# Refining a nanobody against a 14-3-3 protein

The target is a 14-3-3 domain-containing protein from Poales.

Target sequence: MVDFMKKLARMDVDMSVEERHLFSVGFKNTIGARRASWRILSSLEQKVAAGEQAGRMISVYRTKVEDELRMVCNEILSIIAIHCLPLANAGENVVFFHKMKGDYYRYLAEFSTGVEKKSAADQSLMAYQV

Starting nanobody, numbered sequentially along the chain: QVQLVESGGGLVQAGGSLRLSCAASGSVLSIQGAGWYRQAPGKQREVVATSTSVGVLYYADSVKGRFTISRDNDKNTVDLQMNNLKPEDTADYYCRAFLLPPGQVPPDYWGQGTQVTVSS

In silico complex, binder last:
Amino acid sequence: MVDFMKKLARMDVDMSVEERHLFSVGFKNTIGARRASWRILSSLEQKVAAGEQAGRMISVYRTKVEDELRMVCNEILSIIAIHCLPLANAGENVVFFHKMKGDYYRYLAEFSTGVEKKSAADQSLMAYQV
Amino acid sequence: QVQLVESGGGLVQAGGSLRLSCAASGSVLSIQGAGWYRQAPGKQREVVATSTSVGVLYYADSVKGRFTISRDNDKNTVDLQMNNLKPEDTADYYCRAFLLPPGQVPPDYWGQGTQVTVSS
């Protein structure tokens, strides 16, 4: 988090290739463990009989991880929308941030359901097509 | 229904000050991130100032030291204090915010804009 925030503070102009990589890695590291935990909890939840205490505990933990994932994804997406894309001048920076936008809406869709899943998936697809 | 409403624009003499305010209406828990943008006639829209979700502030070089962006999460407002105004600051000013919980996807909202005119 601290190293990530320092990198963000240097984004007052178009980023170099190295700066984009560090920005991307910082966010991927923040979210990666939580995505892995979600997959494990979701798999365990499918294997446990409905109504059991273990299933209820797994569901509570899965929901907590989903809230954290949603918070991180929305933080990143807000930074891209408010700051990164409006300041990007070079075409490769524009492409880079649209790809990140696509990635993080895809992550939102992974653990969402219903209308929220469809909306996030549509945003991901649109971002990749720019 | 969630909206962003800007206020505080107008006519001011060079060297003067204005405070723009952008208020989020509706059922909003927090402002995730916000920014002020401007567009002068015949020019492209440019970033004036941003306040990101991680608390980092950005200012365009042309406004550093003169403009201050601030957020008040209790009031759900984003303000731009503009001091020592110059004719070059004349533009339509727009606020933008990422709002939670989202009333839409993306949870990205724009105000309708407020005109600032700085006379010589």

All structures and binding effects here are computed predictions, not laboratory measurements.

## Variant 1

Problem: With the starting nanobody as template, what do p.Thr50Leu in CDR2 and p.Val105Ile in CDR3 do?

Solution: They are expected to hurt badly. Binder Thr50 packs against target Ile82 and hydrogen-bonds to target His83, while binder Val105 meets target Ser119. Both replacements add bulk and may crowd the interface, but the variant cannot be placed reliably.

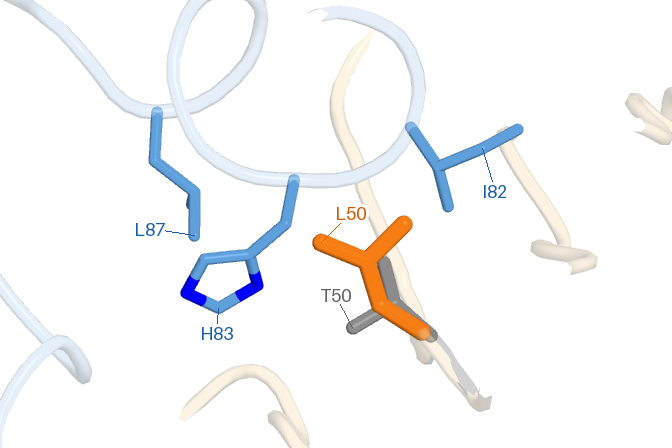
The mutation p.Thr50Leu is overlaid on the template pose, with the old side chain gray, the new one orange, and target Ile82, His83 and Leu87 blue. In every panel, a dashed line is a polar contact in that particular model; the text follows the consensus of the predictions, so the two can differ.

## Variant 2

Problem: How do p.Ser53Asp in CDR2 and p.Pro106His in CDR3 fare?

Solution: The variant ranks far worse, and its placement is uncertain. Binder Ser53 hydrogen-bonds to target Ser78 and the Glu75 backbone, and binder Pro106 rests against target Gln123. Aspartate might repel that glutamate, and losing proline might loosen CDR3.

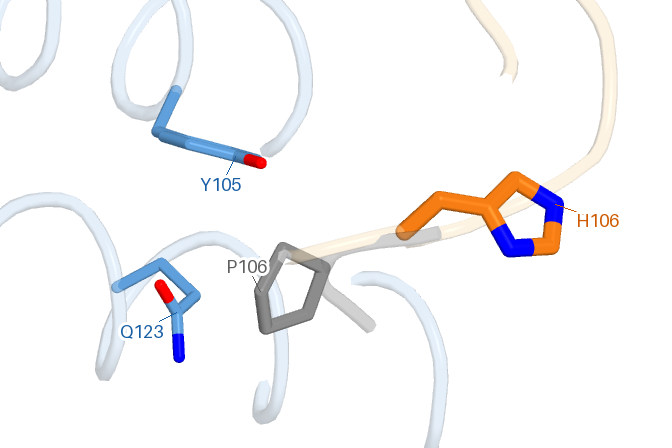
The mutation p.Pro106His is overlaid near target Tyr105 and Gln123.

## Variant 3

Problem: What follows from p.Gly35Ser in CDR1 and p.Arg96Tyr in CDR3?

Solution: A large predicted loss follows. Binder Gly35 grazes target Ile82, while binder Arg96 lies against target Ala81 and Ile82, hydrogen-bonding to the former's backbone. Without a dependable model of the new complex, the cause stays open.

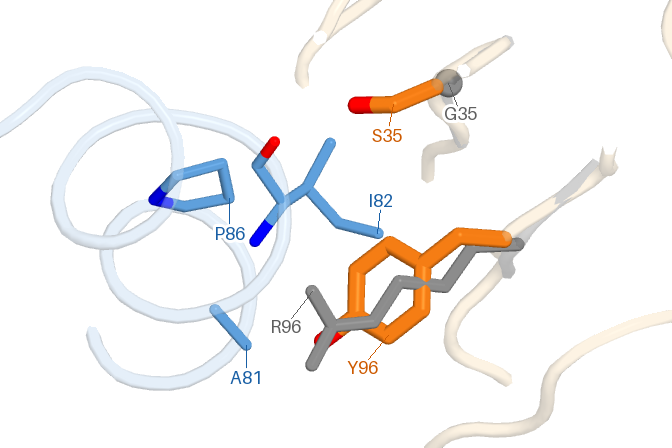
The mutations p.Arg96Tyr and p.Gly35Ser are overlaid beside target Ala81, Ile82 and Pro86.

## Variant 4

Problem: Does CDR2 benefit from p.Thr50Val and p.Ser53Met?

Solution: This variant scores far below the template. Both mutations remove hydroxyls from residues that hydrogen-bond to the target, at His83, Glu75 and Ser78. Methionine may also be too long for its site, though no trustworthy pose emerges.

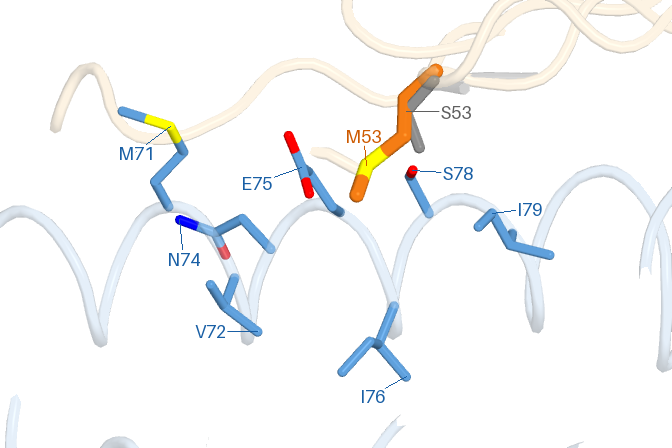
The mutation p.Ser53Met is overlaid near target Asn74, Glu75, Ser78 and Ile79.

## Variant 5

Problem: What about p.Gly33Asn in CDR1 with p.Leu100Asn in CDR3?

Solution: The predicted loss is large, and the binding mode is unresolved. Binder Gly33 and Leu100 only brush target Ile82 and Asn74, respectively, so contacts explain little. Glycine's small size or backbone freedom may matter.

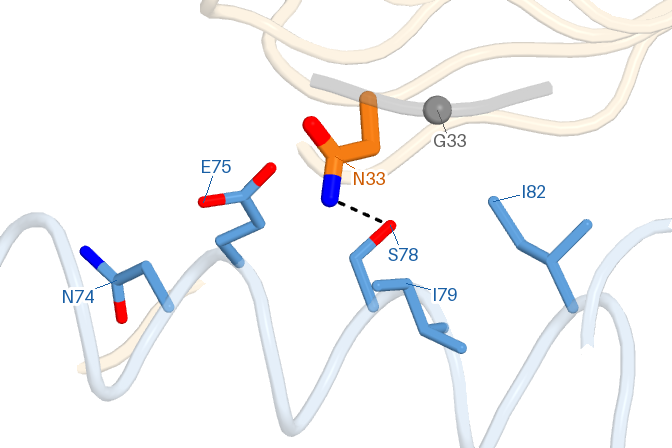
The mutation p.Gly33Asn is shown with target Ser78, Ile79 and Ile82.

## Variant 6

Problem: Where do p.Tyr58Met in CDR2 and p.Leu100Gln in CDR3 leave the design?

Solution: It ranks worse. Binder Tyr58 covers target Asp12, His83 and Leu87, whereas methionine meets Ala9 and His83, suggesting that a ring fits this patch better. Binder residue 100 still skims target Asn74. Elsewhere, the hydrogen bond to target His83 is among the contacts lost.

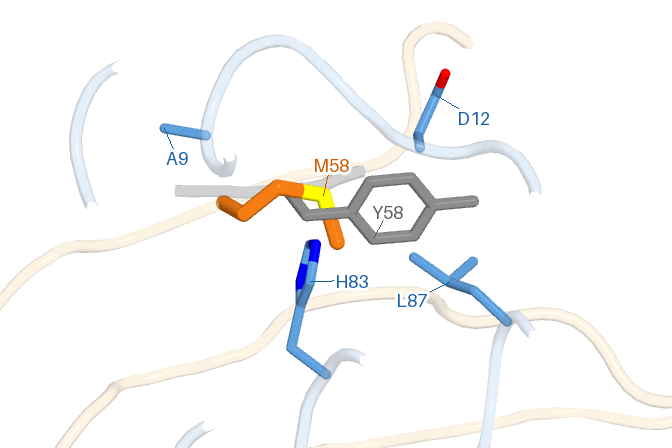
The mutation p.Tyr58Met appears among target Ala9, Asp12, His83 and Leu87.

## Variant 7

Problem: What is the effect of p.Gln32Ser in CDR1 and p.Arg96His in CDR3?

Solution: The pair is expected to hurt considerably. Binder Gln32 only grazes target Glu75 and Ser78. Histidine may fall short of the target Ala81 backbone that arginine reaches, but the new pose is too uncertain to tell.

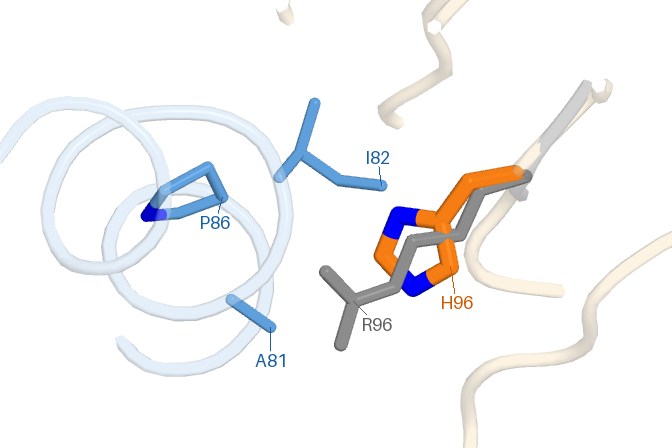
The mutation p.Arg96His is overlaid by target Ala81, Ile82 and Pro86.

## Variant 8

Problem: How does CDR3 take p.Arg96Lys and p.Phe98Ile?

Solution: The variant scores below the template. Lysine keeps the charge but loses the hydrogen bond to target Ala81. Binder Phe98 contacts target Leu77, Ser78 and Ala81, and isoleucine trades Leu77 for Ile82. The binder shifts, gaining CDR2 hydrogen bonds to target Glu75 that apparently cannot offset reduced packing on target Ala9, Pro86 and Leu87.

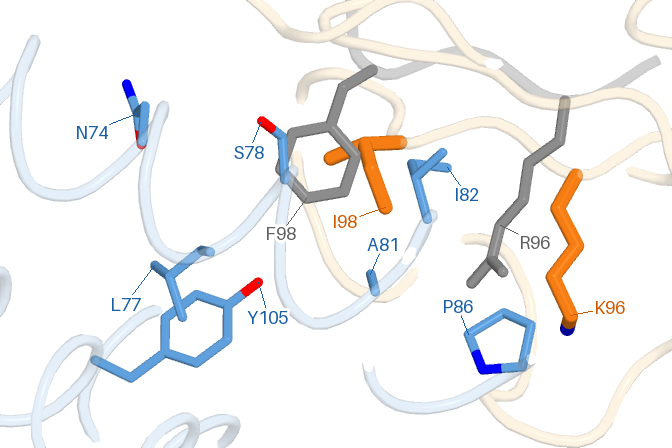
The mutations p.Phe98Ile and p.Arg96Lys are drawn with target Leu77, Ser78, Ala81 and Ile82.

## Variant 9

Problem: What comes of p.Ser53Leu and p.Tyr58Phe in CDR2?

Solution: They bring a steep predicted loss and leave no credible pose. Leucine puts hydrophobic bulk where serine bonds to target Glu75 and Ser78, while phenylalanine removes a hydroxyl near target Asp12. Crowding at binder position 53 would fit variants 2 and 4 too, although none isolates it.

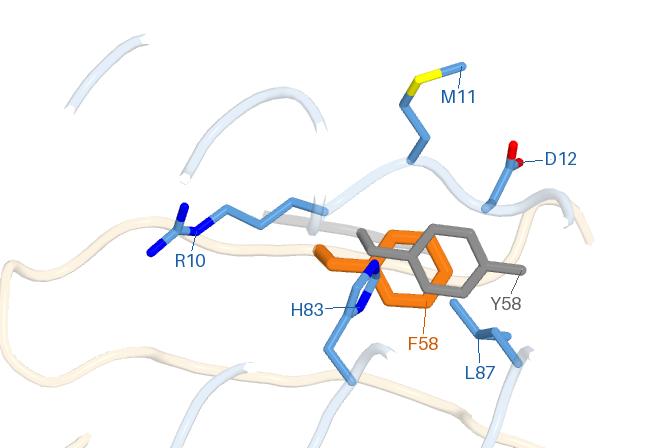
The mutation p.Tyr58Phe is shown near target Asp12, His83 and Leu87.

## Variant 10

Problem: What if p.Phe98Ile is paired with p.Leu100Phe in CDR3?

Solution: This pairing ranks worse. Binder Ile98 again exchanges target Leu77 for Ile82, binder Phe100 hardly reaches target Asn74, and binder Pro106 leaves target Gln123. Both isoleucine variants lose the Leu77 contact, hinting that it matters.

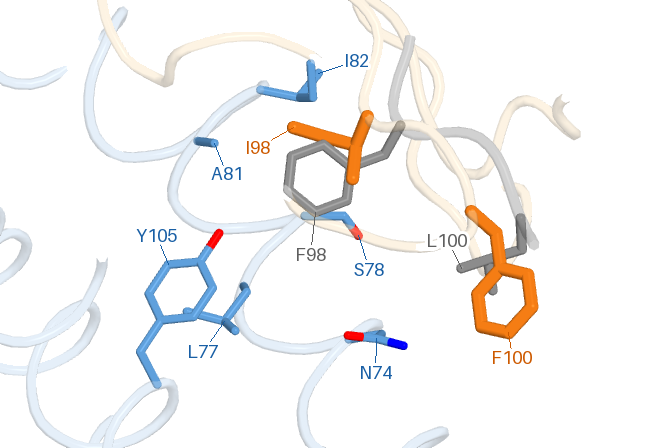
The mutations p.Phe98Ile and p.Leu100Phe appear with target Asn74, Leu77 and Ile82.

## Variant 11

Problem: How do p.Phe98Leu and p.Pro107Ile in CDR3 compare with the template?

Solution: They give a predicted gain, and this variant becomes the template. Binder Leu98 swaps target Ala81 for Ile82 while keeping Leu77 and Ser78, perhaps because leucine branches farther from the backbone than isoleucine. Binder Pro107 only skims target Tyr105, whereas its replacement packs against target Gln123. CDR2 gains hydrogen bonds to target Glu75 but loses the one to target His83, which therefore seems dispensable. Either mutation could be responsible.

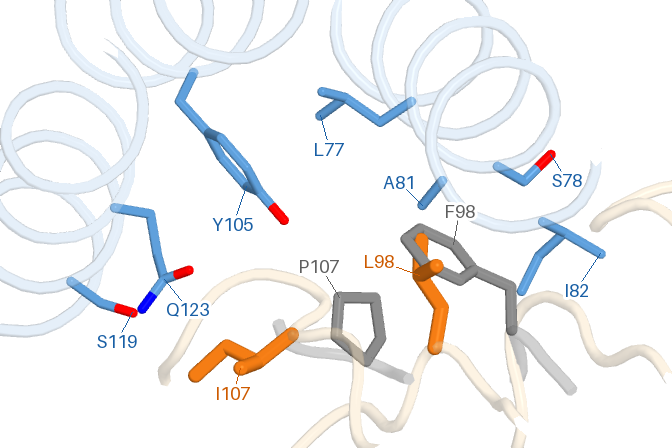
The mutations p.Phe98Leu and p.Pro107Ile are shown with target Leu77, Ser78, Ile82 and Gln123.

## Variant 12

Problem: On this template, what do p.Val56Thr in CDR2 and p.Arg96Phe in CDR3 do?

Solution: The ranking hardly moves. Binder residue 56 goes from grazing target Glu75 to packing on target Arg10. Binder Arg96 now sits against target Ile82, close to the positive target Lys101. Phenylalanine removes that like charge and contacts target Ala81 and Ile82, but lost CDR2 hydrogen bonds to Glu75 may cancel any benefit.

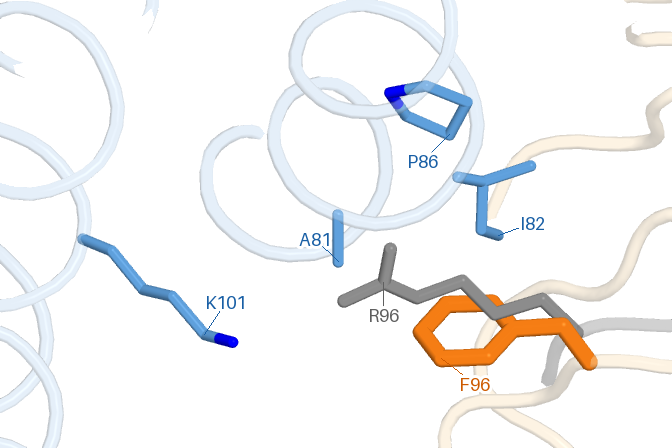
The mutation p.Arg96Phe is drawn beside target Ala81, Ile82 and Lys101.

## Variant 13

Problem: What happens with p.Val56Arg in CDR2 and p.Pro102Ile in CDR3?

Solution: The variant scores about level with the template. Unlike valine, binder Arg56 forms a salt bridge with target Glu75 and packs against target Met5 and Leu8. Binder residue 102 makes no lasting contact either way. CDR3 loses packing on target Ile82 and a backbone hydrogen bond to target Glu116, possibly offsetting the additions.

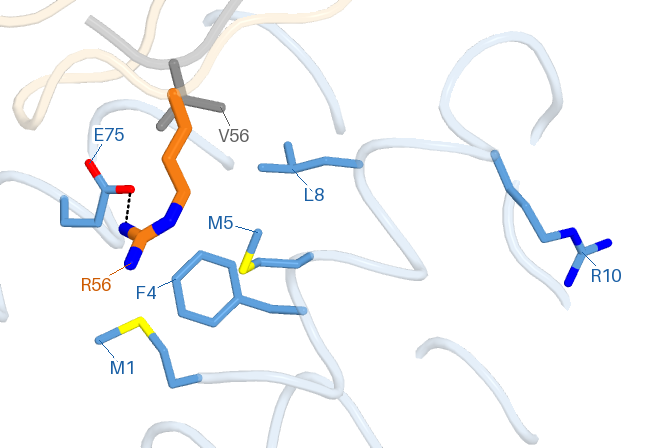
The mutation p.Val56Arg appears with target Met5, Leu8 and Glu75.

## Variant 14

Problem: How does CDR2 respond to p.Ser53Gly and p.Val54Pro?

Solution: The variant ranks better and becomes the template. Both old residues hydrogen-bond to target Glu75, which their replacements scarcely touch. Instead, the backbones of binder Gln32 and Thr52 bond to target Ser78, and Gln32 also bonds to target Asn74. Flexible glycine beside rigid proline may favor a turn that seats these neighbors better.

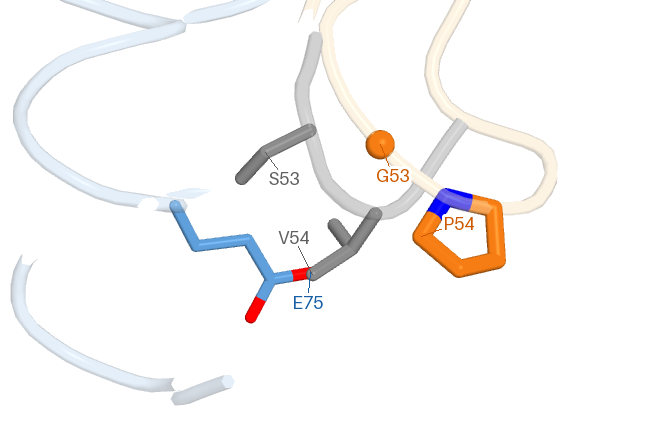
The mutations p.Ser53Gly and p.Val54Pro are shown near target Glu75, with the old binder overlaid on the new pose.

## Variant 15

Problem: What results from p.Tyr58His in CDR2 and p.Arg96Gly in CDR3?

Solution: Little change is predicted. Binder Tyr58 now contacts target Arg10, His83 and Leu87. Histidine packs against target Ala9, Asp12 and His83, and hydrogen-bonds to Asp12 and the target Met11 backbone. Glycine gives up packing on target Ile82 but removes the charge near target Lys101, so the effects may balance.

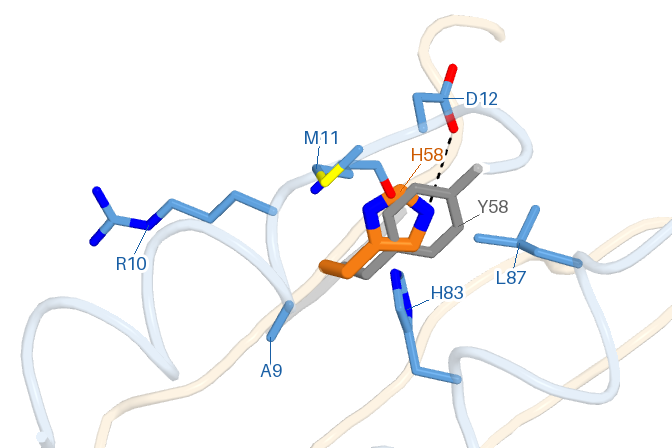
The mutation p.Tyr58His is drawn with target Ala9, Met11, Asp12 and His83.

## Variant 16

Problem: Does CDR3 benefit from p.Gln104Ser and p.Val105Tyr?

Solution: The variant scores far below the template. Binder residue 104 keeps its hydrogen bond to target Ser119 but stops packing there. Binder Val105 nestles among target Tyr105, Leu108, Ser119 and Ala120. Its replacement leaves target Tyr105 and Ser119 for Arg70, Ser112 and Glu116, and binder Gly103 loses its backbone bond to Glu116. Despite a new hydrogen bond to Ser112, the ring may be too large.

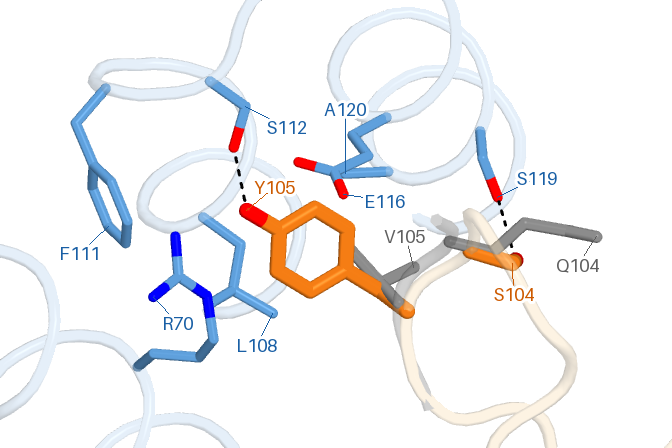
The mutations p.Val105Tyr and p.Gln104Ser appear with target Leu108, Ser112, Glu116 and Ser119.

## What the predictions favor

Variant 14 is the best design and ranks far better than the start. It carries p.Ser53Gly, p.Val54Pro, p.Phe98Leu and p.Pro107Ile, and its interface is confidently predicted.

Final sequence: QVQLVESGGGLVQAGGSLRLSCAASGSVLSIQGAGWYRQAPGKQREVVATSTGPGVLYYADSVKGRFTISRDNDKNTVDLQMNNLKPEDTADYYCRALLLPPGQVPIDYWGQGTQVTVSS

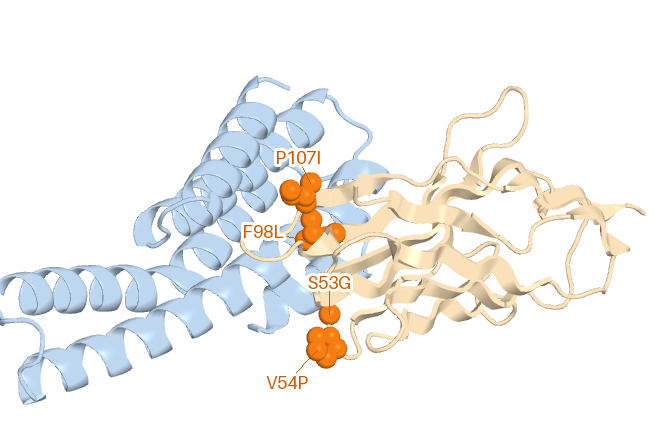
The final complex shows the target in pale blue, the binder in pale orange and the mutated side chains as orange spheres.

The predictions favor nonpolar packing along the target's helical surface from Leu77 to Leu87. Binder Leu98, Thr50, Thr52 and a ring at position 58 supply it, together with framework Tyr37 and Val47. Binder Gln32 and Thr52 add hydrogen bonds, and glycine followed by proline suits positions 53 and 54.

In CDR3, the favored design places compact Val105 among target Tyr105, Leu108 and Ala120, and aliphatic Ile107 against target Gln123. Binder residues 103 to 106 contribute hydrogen bonds, and binder Asp108 forms a salt bridge with target Lys101. Binder positions 56 and 96 tolerate varied side chains on the later templates, without a net predicted gain.

Because all mutations come in pairs, the cautions are tentative. The predictions disfavor larger residues at binder positions 53 and 105, isoleucine at 98, and replacing Gly33, Gly35 or Thr50.